# Nanobody substitutions at the surface of a MafI family immunity protein

Target, a MafI family immunity protein from Mucilaginibacter (possibly a single domain): MVFGYRKLNRALKELISKAKETALPQKDITSAEEFVEYGEPLLALEQLVEQLFEFSIPISAELYDAVEQCGILMDMPADKYFYLKELIK

Starting binder, a nanobody: EVQLVESGGGTVQPGGSLRLSCEVSGTITRYNLMGWDRQAPGKQRELVATISYRGVTYYADSVKGRFAISRDKDKNTVYLEMNNLKPEDTAVYYCDVRPIRIGSSDDYLSWGQGTQVTVSS

The predicted pose of the binder on its target:
């Protein structure tokens, strides 16, 4: 798992970078960045996915791909995130 | 409360097709996923296909390209069309409706007794 952590951290930073391009409020971006800094990658991903879906924030296919990459790296079941595709414009 | 009535199972030869149906009683919201799982004798239960409220689908690699999940919102019914069936598809198939939440995945709203699919020559 040690080697996977660096890759996951980079993938989360890439996801956050793409999330900045959405209508997601800056406070949600800042919170996700703090979770990554404090070594809480699951909480970072969970907050971003939850806020995007709850508020129906339009996303790009590239942002969805970034979510999927993070999910794969965390060995997360796809049913935890695949529905976010509803938001792709 | 959501109740599920599964049907459509049976015995077919390899290469055959079946269509499973699941009639859902109760209210389905955007916060629900609908899907099909299966369990073969002596094996762990596995996800087959899932569909979101607005129709986005997900498939296990073992069935991708052969199975199609869909729903009819007017009839409140979920379907699994199974094509090019193989002996390894033999299992009891279960319909389910469950909530969307990361970290809250241990509850099924409902699932029935399942429907047997048998693929044999």

The site was mostly helical, with the target's aromatic F53, F82 and Y83 lying among charged residues such as E46, E54, D79, K80 and E86. All structures and binding effects were computed, and none was measured experimentally.

Numbering runs sequentially along each chain, without an antibody scheme. Substitutions always refer to the binder, and each mutant was compared with the parent sequence, the best design at that point.

## Contacts across the CDR loops

The predicted outcome of R30->S + L33->F + Y53->L + Y58->E was a large loss of binding. In the parent, R30 had hydrogen-bonded to target S56 and the F53 backbone, while L33 and Y58 lay against target F82. The mutant could not be placed reliably, so its contacts were unknown.

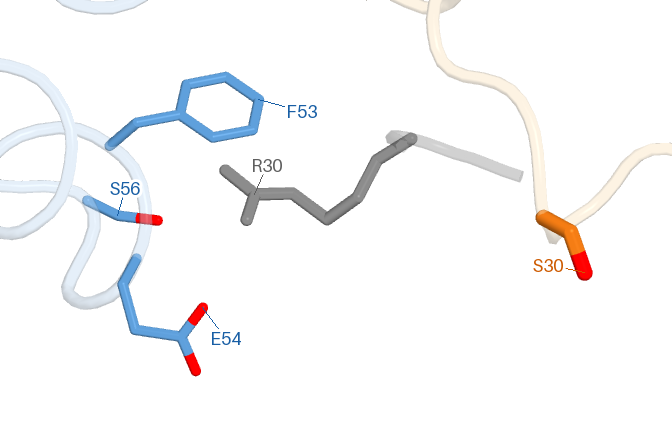
R30->S overlaid on the parent pose near target F53, E54 and S56, with the old side chain gray, the new one orange and target residues blue. Only one of the repeated predictions is pictured each time, with dashes for its possible hydrogen bonds; the text goes by what most predictions agree on, which may be fewer bonds.

For the R98->T + S105->T mutant, predicted binding weakened sharply, and no dependable pose emerged. Threonine could not reproduce the salt bridge from binder R98 to target D79, a possible cause, whereas S105 had made no steady contact.

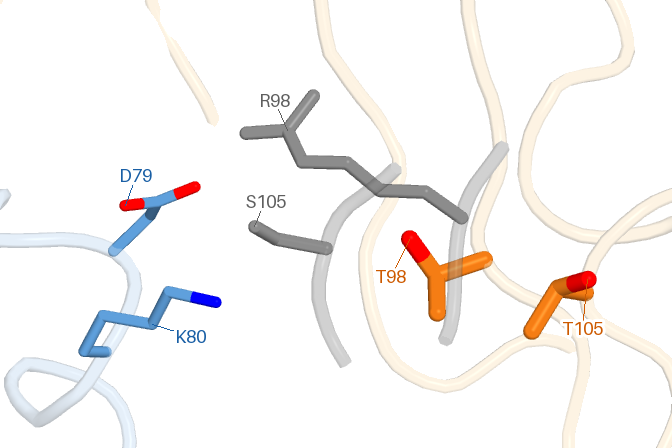
R98->T + S105->T overlaid on the parent pose near target D79 and K80.

Following S52->K + Y58->R + I102->E + G103->T, the binder was predicted to bind far less tightly. Its placement was uncertain. Charges had replaced the binder's small S52, which hydrogen-bonded to target E86, and I102, which rested on target E46, V49 and K80.

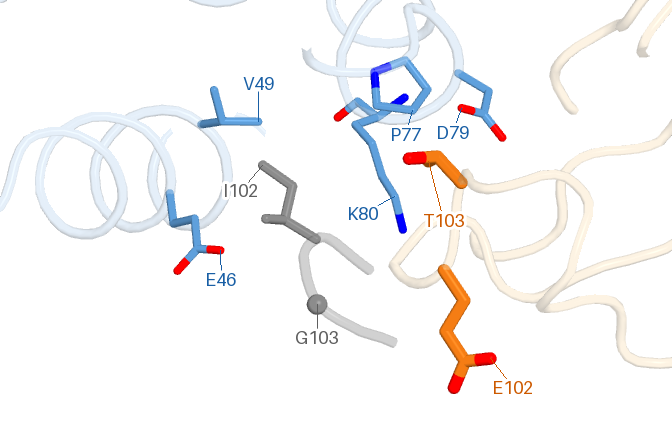
I102->E + G103->T overlaid on the parent pose near target E46, V49 and K80.

## Binder positions 58 and 100

With Y58->D + I100->E, the binder appeared in the model to bind far less tightly and had no settled orientation. Y58 had covered target A78 and F82, and I100 had covered target F53 and Y83. Carboxylates are costly to bury against such surfaces, particularly near acidic target residues.

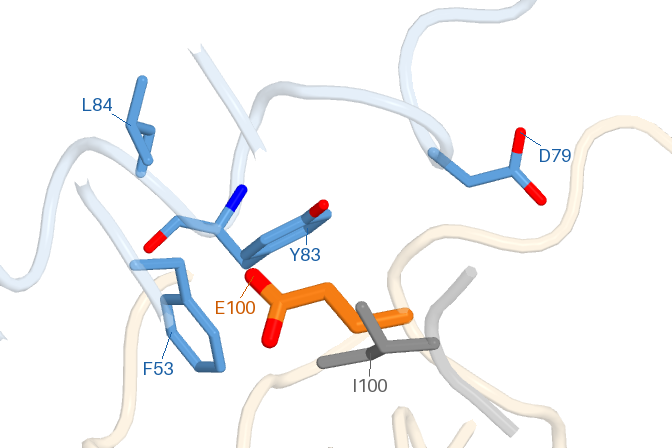
I100->E overlaid on the parent pose near target F53, D79 and Y83.

Introducing Y58->D + I100->K gave a steep decline in predicted binding, again without a reliable pose. A positive charge at binder position 100 thus offered no rescue, although the shared aspartate could have accounted for both results.

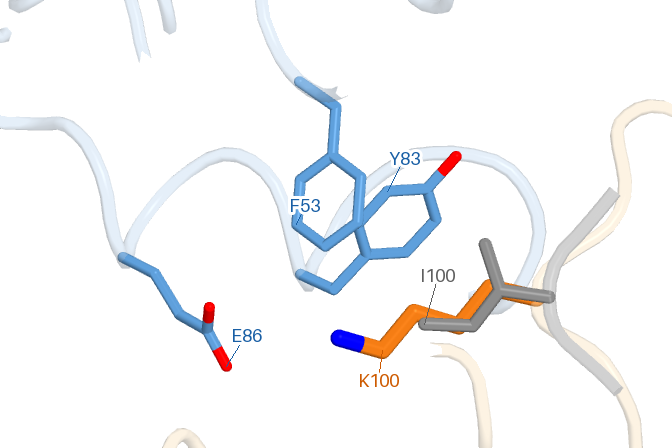
I100->K overlaid on the parent pose near target F53, Y83 and E86.

The computed outcome of Y58->R + I100->L was a large loss of binding, with the complex poorly defined. Leucine kept position 100 nonpolar, so suspicion fell on losing the binder's ring beside target F82, though leucine's different shape may also have mattered.

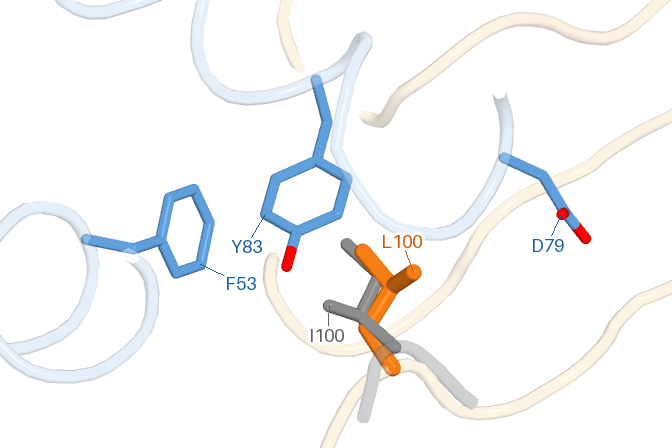
I100->L overlaid on the parent pose near target F53, D79 and Y83.

## CDR3 and the residues around target F82

For the S52->N + I102->E mutant, predicted binding fell sharply, and no trustworthy pose was found. Asparagine may have crowded the space beside target F82 and E86, and glutamate may have been repelled by target E46.

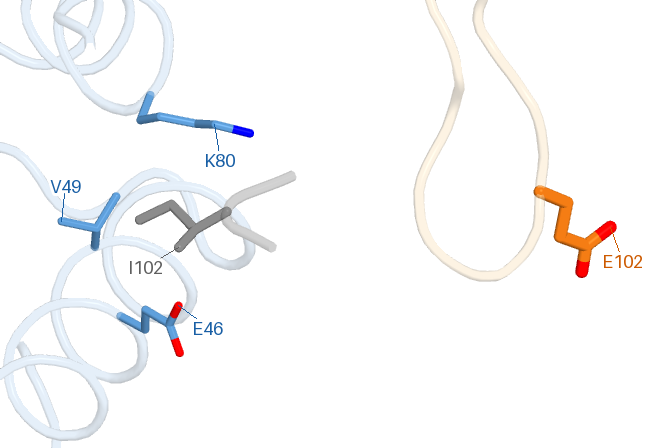
I102->E overlaid on the parent pose near target E46, V49 and K80.

Following L33->N + S105->V, the binder was expected to bind much less tightly and could not be positioned with confidence. Only L33 had made steady contacts, with target D79, F82 and Y83, and a polar amide plausibly suited those rings less well.

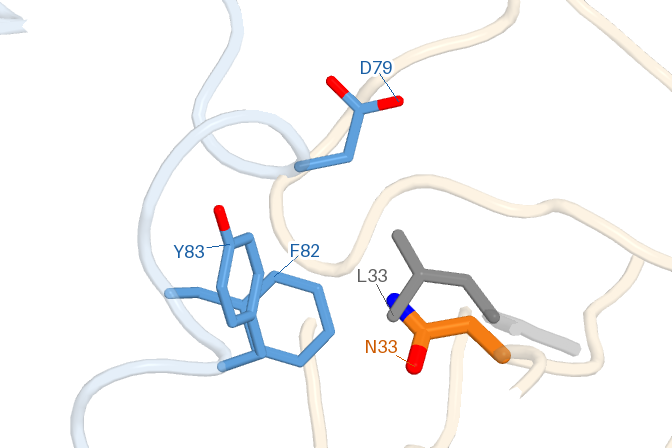
L33->N overlaid on the parent pose near target D79, F82 and Y83.

With T50->S + I102->L, the modelled binder appeared to bind more tightly. Binder S50 stayed against target F82 and gained a hydrogen bond to target D79, perhaps because dropping a methyl group freed its hydroxyl. L102 retained target E46 and K80 but lost V49. This mutant became the parent sequence.

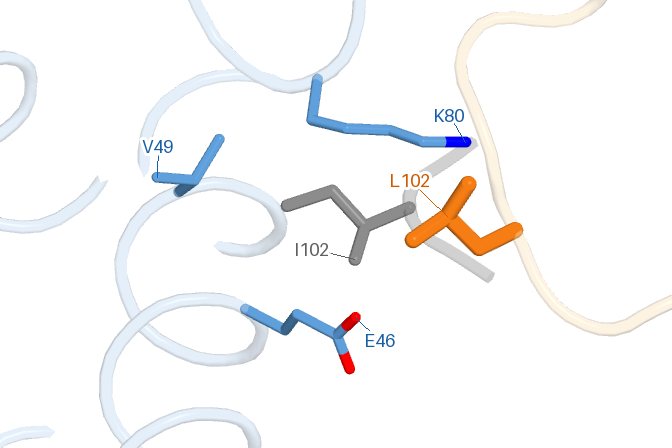
I102->L near target E46, V49 and K80.

Introducing I100->P + D107->G produced a large decline in predicted binding. Proline still met target F53 and Y83, and position 107 remained off the interface. CDR1, however, lost contacts from R30 to target F53, Y31 to target E54 and L33 to target D79, suggesting a shift in how the binder sat.

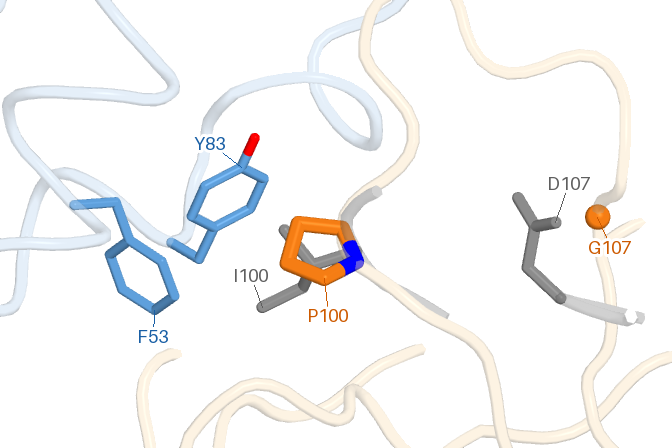
I100->P + D107->G near target F53 and Y83.

The predicted outcome of S50->T + V56->S + I100->P was a severe loss of binding, with no credible pose. It restored the methyl group at position 50 and replaced V56, which had lain across target F82, K85 and E86, with a smaller polar residue.

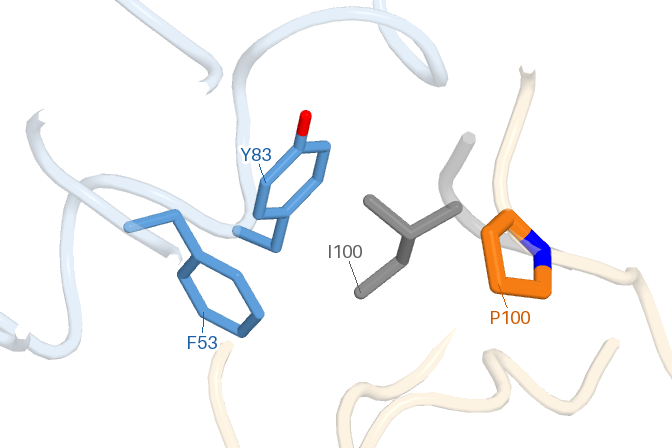
I100->P overlaid on the parent pose near target F53 and Y83.

## CDR2 and the aromatic patch

For the R54->H + G55->N + Y58->V mutant, predicted binding weakened. V58 reached target F82 but no longer A78. Binder S52 and the backbone at position 54 both lost hydrogen bonds to target E86, which a new salt bridge from binder R30 to that residue apparently did not offset.

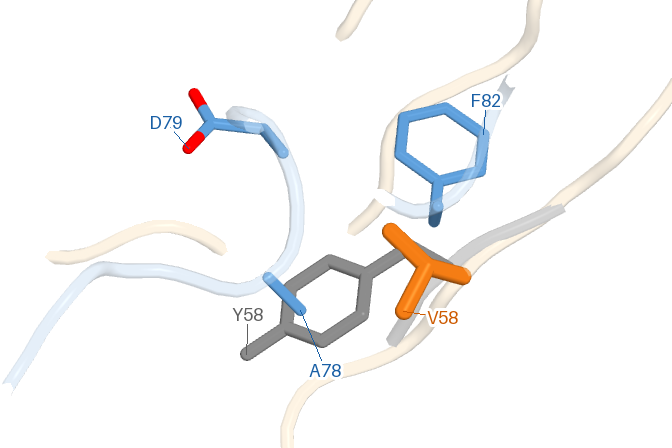
Y58->V near target A78, D79 and F82.

Following Y58->W + I100->P + R101->T, the binder was predicted to bind about as tightly as the parent sequence, which was retained. The larger W58 ring added target D79 to A78 and F82, and the P100 backbone hydrogen-bonded to target Y83. Position 101 traded a salt bridge with target E54 for a hydrogen bond to target E50. Binder Y31 lost its bond to target E54 and R98 its bridge to target D79, so gains and losses may have cancelled.

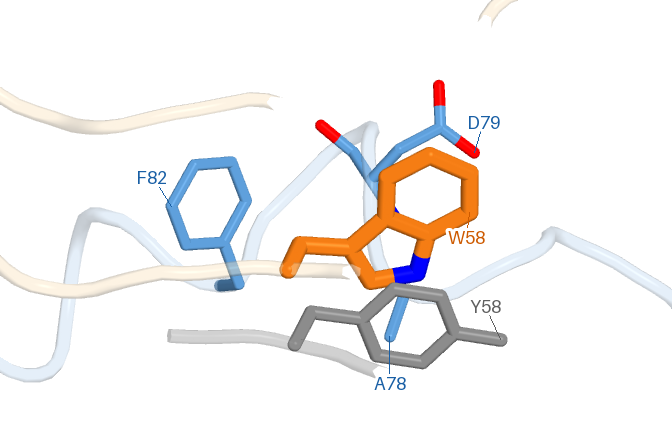
Y58->W near target A78, D79 and F82.

With Y31->L + Y58->W + I100->P, the binder appeared in the model to bind more tightly, and this became the parent sequence. L31 lay against target F53 and E54, giving up tyrosine's hydrogen bond. W58 again spanned target A78, D79 and F82, and the binder's Y53 backbone bonded to target E86. Broader packing may have outweighed the loss of the R98 salt bridge. The preceding mutant shared W58 and P100, so leucine at 31, keeping R101, or both made the difference.

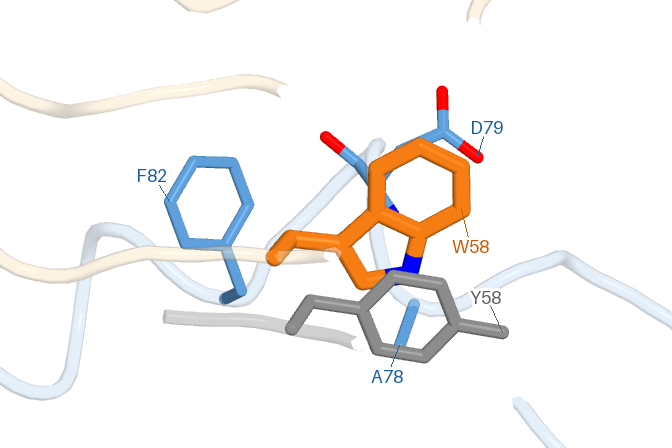
Y58->W near target A78, D79 and F82.

## CDR3 and its neighbouring loops

Introducing S50->D + V56->T + R98->M + L102->H caused a steep decline in predicted binding and left the pose unresolved. In this parent, L102 had nestled among target L45, E46, V49, M76 and K80, a largely nonpolar setting that probably suited histidine poorly. Aspartate also brought charge near target F82 and D79.

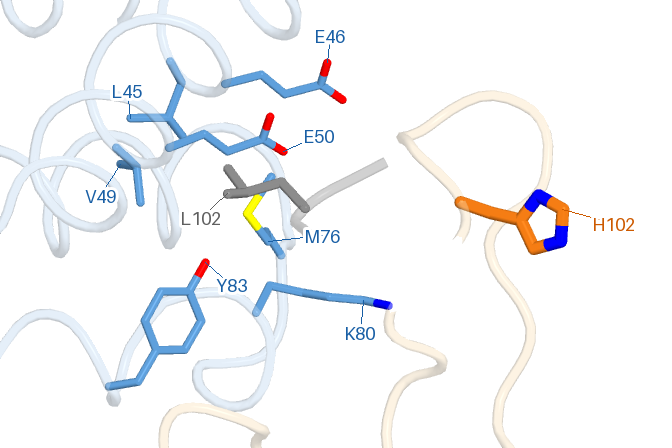
L102->H overlaid on the parent pose near target L45, V49, M76 and K80.

The computed outcome of R101->T + G103->L was no real change in binding, and the parent sequence stayed. Position 101 only grazed the target before and after. L103 leaned on target E46 in place of glycine's backbone hydrogen bond, while L102 lost its backbone bond to target E50.

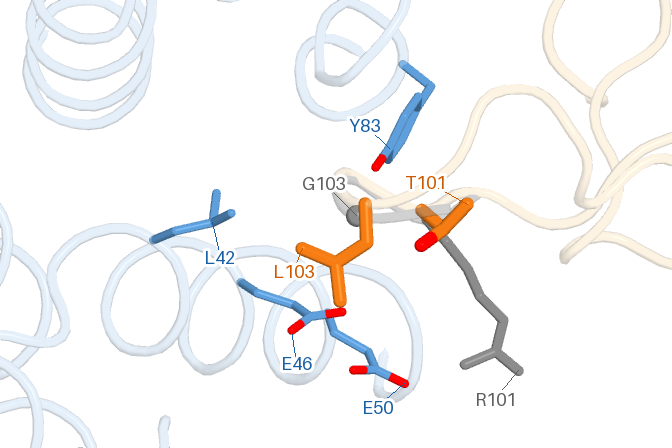
R101->T + G103->L near target E46, E50 and Y83.

For the S52->K + T57->V + P100->V + R101->T mutant, predicted binding dropped steeply, with no reliable placement. S52 had fitted against target Y83 and hydrogen-bonded to E86, where lysine may have been too long despite its complementary charge. Valine also removed proline's backbone constraint beside target F53 and Y83.

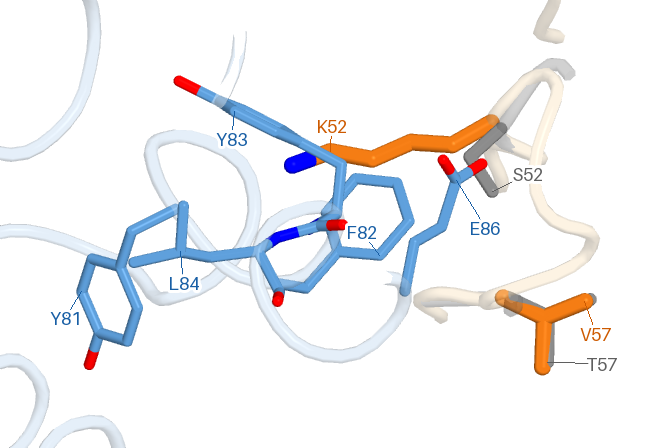
S52->K + T57->V overlaid on the parent pose near target F82, Y83 and E86.

Following S52->R + L102->S, the binder was expected to bind far less tightly, and its orientation was undetermined. Position 52 was again enlarged, while serine offered little to fill the space around target L45, V49 and M76.

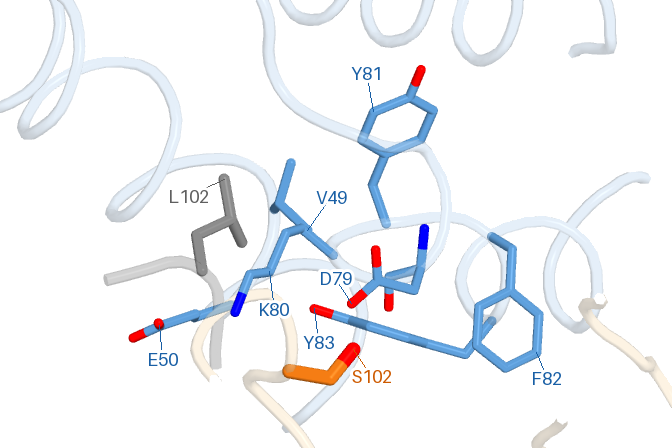
L102->S overlaid on the parent pose near target V49, E50 and K80.

With N32->M + D106->S + D107->G + Y108->N, the modelled binder appeared to bind more tightly, and the mutant was kept. None of these positions contacted the target steadily before or after, so direct contacts did not explain the gain. Binder R101 newly met target E50 and bonded through its backbone to target Y83, while L33 left target F82. Altered loop shape or reduced negative charge may have contributed.

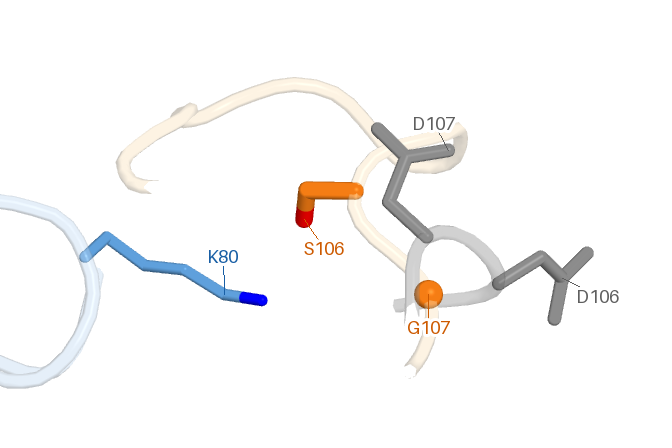
D106->S + D107->G near target K80, with the previous binder overlaid on the new pose.

## Requirements of the site

This last mutant was the best overall, with a confidently modelled interface and much stronger predicted binding than the starting binder.

Final sequence: EVQLVESGGGTVQPGGSLRLSCEVSGTITRLMLMGWDRQAPGKQRELVASISYRGVTWYADSVKGRFAISRDKDKNTVYLEMNNLKPEDTAVYYCDVRPPRLGSSSGNLSWGQGTQVTVSS

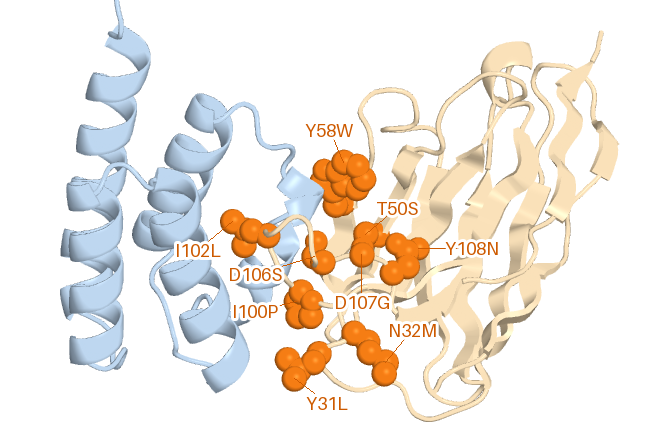
The final complex, with the target pale blue, the binder pale orange and side chains that differ from the start as orange spheres.

The predictions favored nonpolar cover for the target's rings: binder W58 and V56 on target F82, L31 and P100 on target F53, and L33 and P100 on target Y83. Proline was favorable only in some combinations. Binder L102 suited the patch around target L45, V49, M76 and K80.

The favored polar contacts were mainly hydrogen bonds. Binder R30 engaged target S56 and the F53 and E54 backbone, while S52 and the backbone of binder Y53 and R54 held target E86. A small serine also suited binder position 50, and the salt bridge to target D79 was dispensable in the later designs.

The predictions disfavored mutants with larger residues at binder position 52, charged or small residues at 58, charge at 100, or polar residues at 33, 56 and 102. Because substitutions were always combined, these preferences remain inferences about individual positions.